The target was an HNH endonuclease from Cyanophyceae, or possibly one domain of it, with the sequence: MPMQRERYPDDWDAIALQIKTEAGWKCQECGRECRRSGETLSDFIDRVVTETPSQLLDEIIDKPARFILTVAHLNHIPEDCRRENLKALCSVCHCRYDLKAMARKKRLKREYHGQQRLFDLDN

The starting design was a 93-residue minibinder: NREELEELEREIREEYRELKRQAKPLVRELDEARRELRDVRRAAAGGNPEAARRLERRLRRRIREIIREMKRYARRMDELEAEAAEIEAELAQ

Every structure and outcome described here was computed, and no binding was measured in the laboratory.

The site was a largely helical stretch of the target from T40 to D62, where hydrophobic side chains (L41, I45, V49, I61) lay among serines and aspartates. The binder's first helix ran along the later part of this stretch, with K20 against target D62, K24 forming a salt bridge to D58, and R34 reaching the loop around T52. Its second helix covered the earlier part, from T40 to V49.

## Trial 1: positions 72 and 74

The second helix received two mutations, R to V at position 72 and A to V at position 74. R72 had no steady contact with the target, whereas A74 rested against target L41 and S42. Assessment of the pair suggested much poorer predicted binding. The variant could not be placed on the target with confidence, so there were no new contacts to interpret, and neither mutation could be singled out. The starting design was kept.

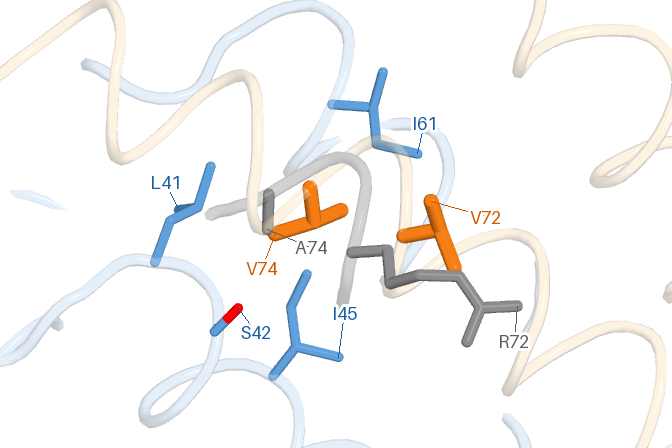
The mutations at positions 72 and 74 near target L41, S42, I45 and I61, with old side chains in gray, new ones in orange and target residues in blue. Throughout, dashed lines are the polar contacts of just the one model drawn; the text counts only contacts that most of the models share.

## Trial 2: positions 31 and 75

This trial combined D to S at position 31 with R to Q at position 75. D31 lay against target S54 and hydrogen-bonded to it, while R75 only grazed target S42. The variant was predicted to be about on par with the starting design, and was not carried forward. S31 merely brushed S54, binder V27 lost its packing on that serine, and Q75 stayed as marginal as the arginine. The hydrogen bond from position 31 therefore appeared dispensable in this setting.

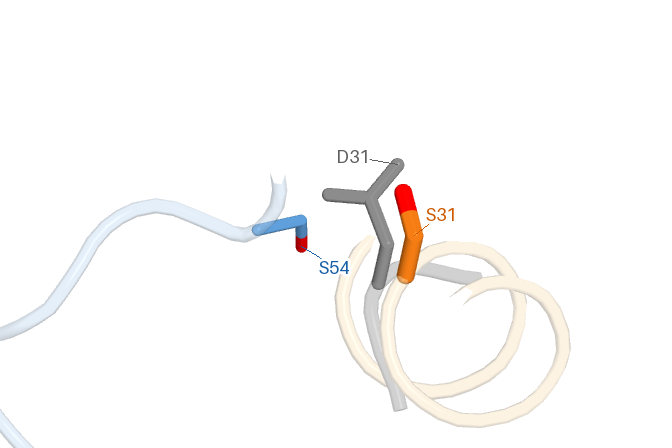
D to S at position 31, beside target S54.

## Trial 3: positions 32 and 71

The mutations were E to R at position 32 and K to L at position 71. E32 made no lasting target contact, while K71 lay against target D46 and formed a salt bridge with it. The model suggested that the pair left affinity higher than before, and this became the best design so far.

L71 packed against target S42, I45 and D46, whereas R32 remained out of contact. Nearby, binder R75 settled onto S42 and D78 gained a hydrogen bond to it, although A74 lost touch with L41. Leucine's cover of the hydrophobic I45 plausibly outweighed the lost salt bridge, since exposed ion pairs compete with water and often contribute little. Neither mutation was tested alone, however.

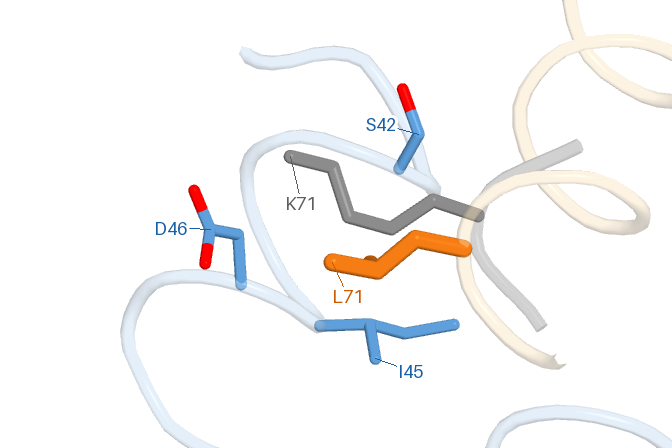
K to L at position 71, with target S42, I45 and D46.

## Trial 4: positions 34 and 78

Next came R to K at position 34 and D to A at position 78. R34 donated hydrogen bonds to the backbone of target V49 and T52. D78 packed on target L41 and hydrogen-bonded to S42 and to the backbone of both residues. As far as predicted binding went, the pair was strongly detrimental, and no reliable pose emerged. Lysine lacks arginine's broad array of donors and alanine has no polar side chain, so either loss could have been responsible.

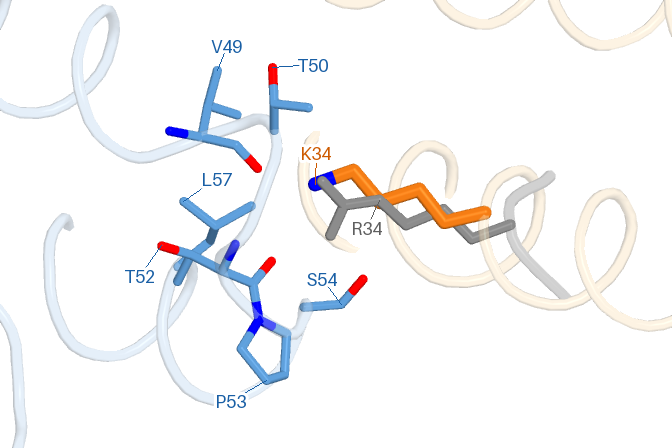
R to K at position 34, laid onto the earlier design's pose near target V49, T52 and S54.

## Trial 5: position 16

A single mutation, Y to W at position 16, altered a residue that lay at the fringe of the interface, just reaching target P64. Evaluation suggested essentially unchanged predicted binding, and the tyrosine was retained. W16 made the same faint contact, while binder R75 lost its packing on target S42. The larger ring apparently found no further surface to bury.

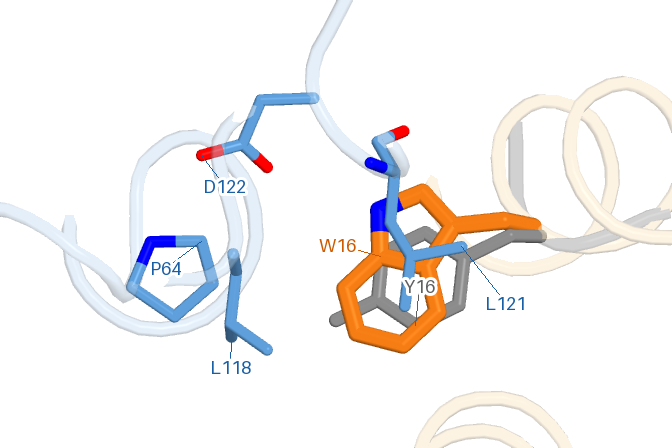
Y to W at position 16, with the old binder laid onto the new pose near target P64, L118, L121 and D122.

## Trial 6: position 34

The mutation R to Y at position 34 replaced the arginine that bonded to the backbone of target V49 and T52. The result was predicted to be a far poorer binder than the best design so far, with no dependable placement on the target. Backbone carbonyls at the end of a helix suit a positively charged donor, and tyrosine's lone hydroxyl on a rigid ring was probably an inadequate substitute.

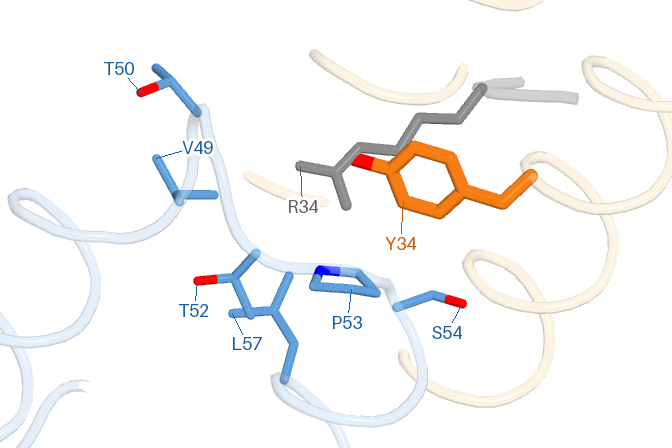
R to Y at position 34, near target V49, T52 and S54.

## Trial 7: position 34

The same arginine, with its hydrogen bonds to target V49 and T52, underwent R to F at position 34. The model suggested much lower affinity than before, and the binder's position was again uncertain. Phenylalanine has no side-chain donor, so its failure alongside tyrosine implied that aromatic bulk could not replace these polar interactions.

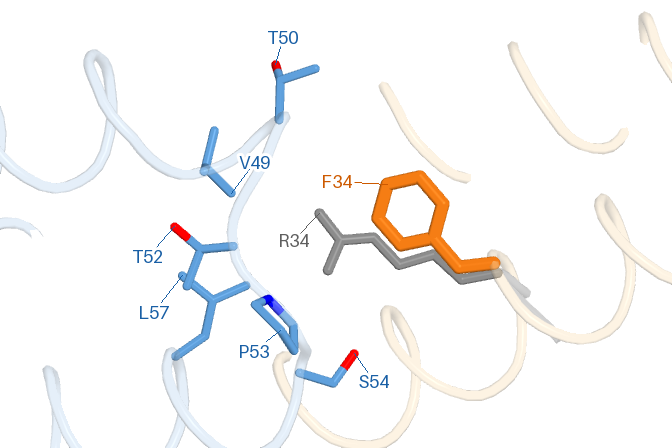
R to F at position 34, laid onto the earlier design's pose near target V49, T52 and S54.

## Trial 8: position 31

D to N at position 31 exchanged the carboxylate that hydrogen-bonded to target S54 for a neutral amide of similar size. For predicted binding, this was severely detrimental, and no trustworthy complex was obtained. The contacts did not explain so large an effect. Serine had also removed the charge and had been tolerated in trial 2, albeit with a second mutation and in the starting design.

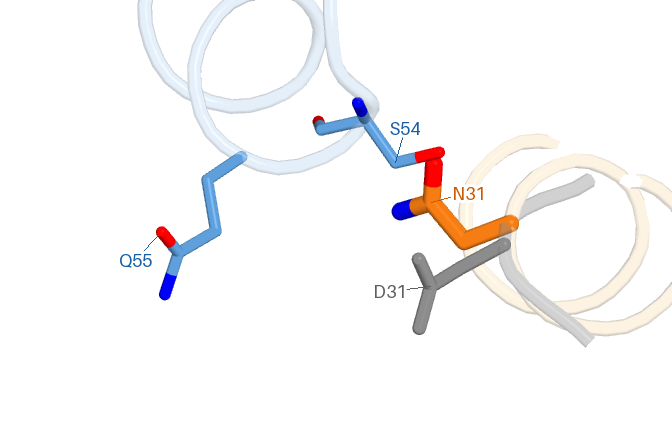
D to N at position 31, laid onto the earlier design's pose beside target S54 and Q55.

## Trial 9: positions 67 and 78

This trial paired I to L at position 67 with D to A at position 78. I67 packed against target V49, and D78 held the hydrogen bonds around target L41 and S42. The calculation pointed to far weaker binding and gave no convincing pose. A carboxylate is well suited to the free backbone amides at the start of a helix, so its removal was a likely cause. Yet alanine at 78 was never tested alone, and the altered branching at 67 may also have mattered.

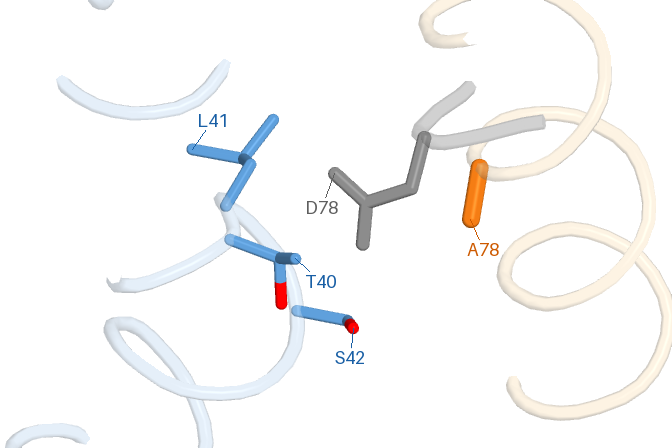
D to A at position 78, laid onto the earlier design's pose near target T40, L41 and S42.

## Trial 10: positions 23 and 27

The first helix received A to E at position 23 and V to Y at position 27. A23 sat against target I61, and V27 against target S54 and D58. The variant was expected to bind far more poorly than the best design so far, and its placement was unresolved. Glutamate would bring a negative charge to a hydrophobic contact flanked by aspartates, while tyrosine might crowd the closely packed helices. These effects could not be separated.

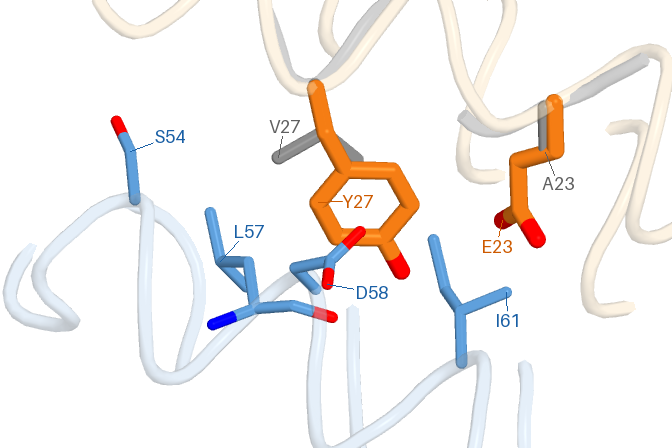
The mutations at positions 23 and 27, laid onto the earlier design's pose along target S54, L57, D58 and I61.

## Trial 11: positions 34 and 81

Here R to M at position 34 was combined with E to I at position 81. Binder R34 bonded to the backbone of target V49 and T52, whereas E81 only skimmed target R35. The model suggested that the pair left affinity far below its previous level, with no well-defined complex. The earlier results at position 34 made methionine the likelier cause, although this trial could not establish that.

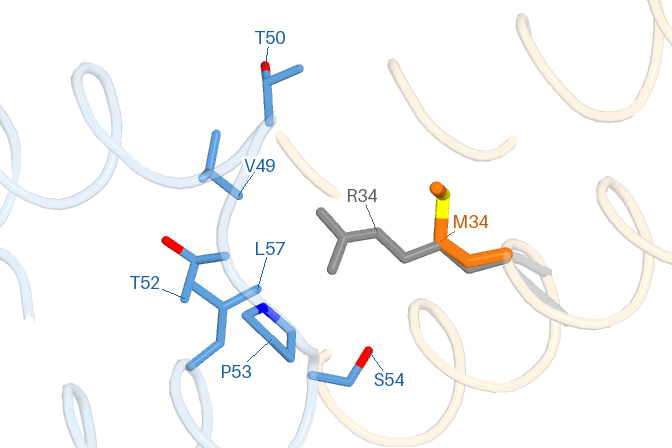
R to M at position 34, laid onto the earlier design's pose near target V49, T52 and S54.

## Trial 12: positions 24 and 31

The mutations were K to S at position 24 and D to Y at position 31. K24 formed the salt bridge with target D58, and D31 the hydrogen bond with target S54. In terms of modelled binding, the combination was highly detrimental, leaving no credible pose. Serine would be too short and uncharged to replace lysine, and tyrosine might not fit beside S54. Either or both could account for the result.

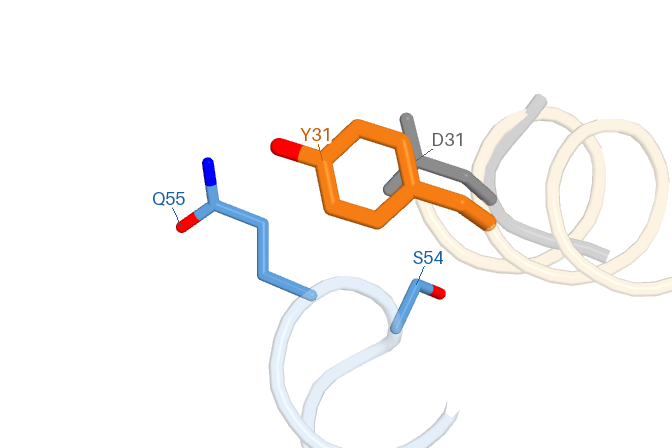
D to Y at position 31, laid onto the earlier design's pose beside target S54 and Q55.

## Trial 13: positions 26 and 43

L to Y at position 26 and A to E at position 43 changed first-helix residues that had no stable contact with the target. Assessment suggested poorer predicted binding, though the decline was less severe than in the preceding trial. Neither new side chain engaged the target, so the contacts offered no explanation. An effect on the binder's own structure was possible.

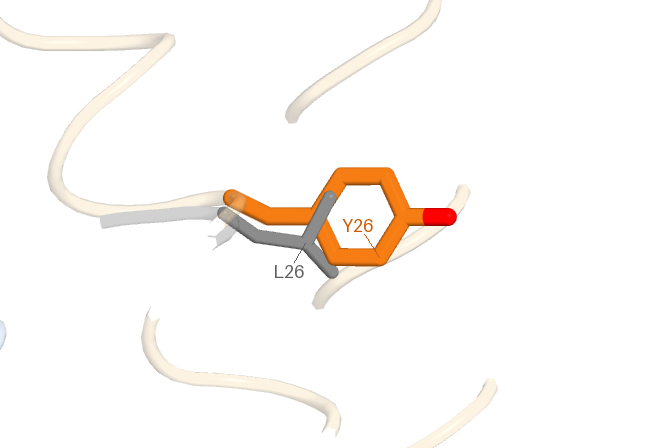
L to Y at position 26, with no target residue close enough to be drawn.

## Trial 14: position 75

R to L at position 75 changed a residue that, in the best design so far, packed against target S42. The variant was predicted to be a much poorer binder and could not be positioned reliably. Glutamine had been tolerated here in trial 2, in a different background, so this exposed edge may have needed a polar side chain more than arginine specifically.

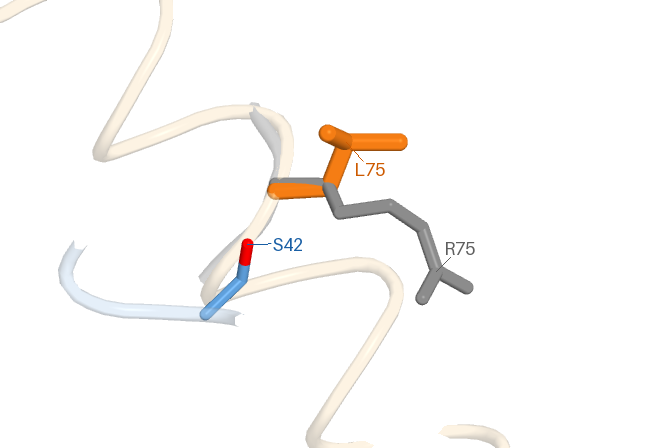
R to L at position 75, laid onto the earlier design's pose beside target S42.

## Trial 15: position 34

R to M at position 34 was now made alone, replacing the side chain bonded to the backbone of target V49 and T52. The model suggested sharply lower affinity and produced no assured binding mode. Methionine was thus sufficient for a loss like that in trial 11. It retains much of arginine's length and flexibility, which pointed to the guanidinium group as the important feature.

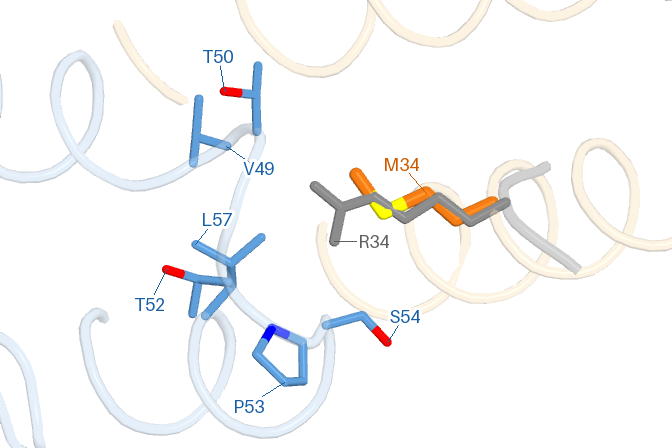
R to M at position 34, near target V49, T52 and S54.

## Trial 16: position 74

A to V at position 74 was made alone in the design from trial 3, where A74 packed only against target S42. As far as predicted binding went, it was strongly beneficial, and the mutation was kept.

V74 packed against target L41, S42 and I45, and binder M70 gained contact with target I61. The added methyl groups probably filled space over the hydrophobic patch next to binder L71. The same mutation had been part of the unsuccessful pair in trial 1. That failure may have come from valine at 72, or valine at 74 may have depended on the mutations acquired in trial 3.

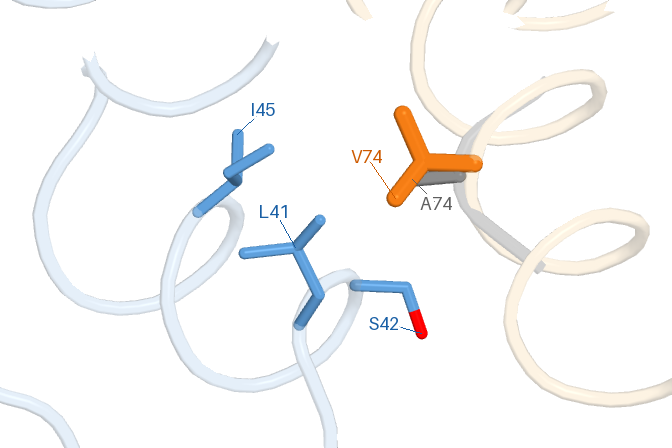
A to V at position 74, with target L41, S42 and I45.

## The resulting design

The best design overall came from trial 16 and carried E to R at position 32, K to L at position 71 and A to V at position 74. It had a confidently modelled interface and was predicted to bind far better than the starting design.

Its sequence was: NREELEELEREIREEYRELKRQAKPLVRELDRARRELRDVRRAAAGGNPEAARRLERRLRRRIREIIREMLRYVRRMDELEAEAAEIEAELAQ

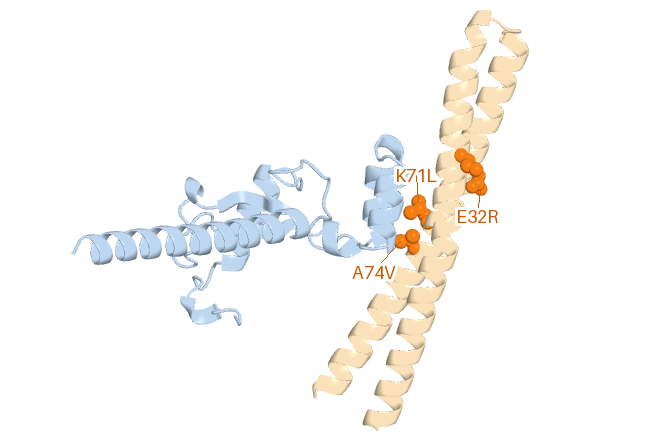
The whole final complex, with the target in pale blue, the binder in pale orange and side chains that differ from the start as orange spheres.

## What the target asks of a binder

The predictions favored a hydrophobic center held between polar anchors. At the center, valine at binder position 74 and leucine at 71 covered the target surface around L41, S42 and I45, supported by I67 on target V49 and M70 on target I61. The evidence was most direct for valine.

One anchor was R34, which bonded to the backbone of target V49 and T52 and, in the final design, to S54. Tyrosine, phenylalanine and methionine each failed there alone, and lysine failed in a pair. The other was D78, which bonded to target T40, L41 and S42, although its importance rested on paired mutations. With the same caveat, the predictions favored compact side chains at binder positions 23 and 27 and lysine at 24, which finally bridged target D58 and D62.

Changes to avoid included any tested replacement of R34, asparagine at 31, leucine at 75 and, less certainly, alanine at 78 or added bulk along the first helix's contact face. Extra hydrophobic surface was predicted to help where it met the target's own hydrophobic patch, but not at the fringe or in place of a polar anchor.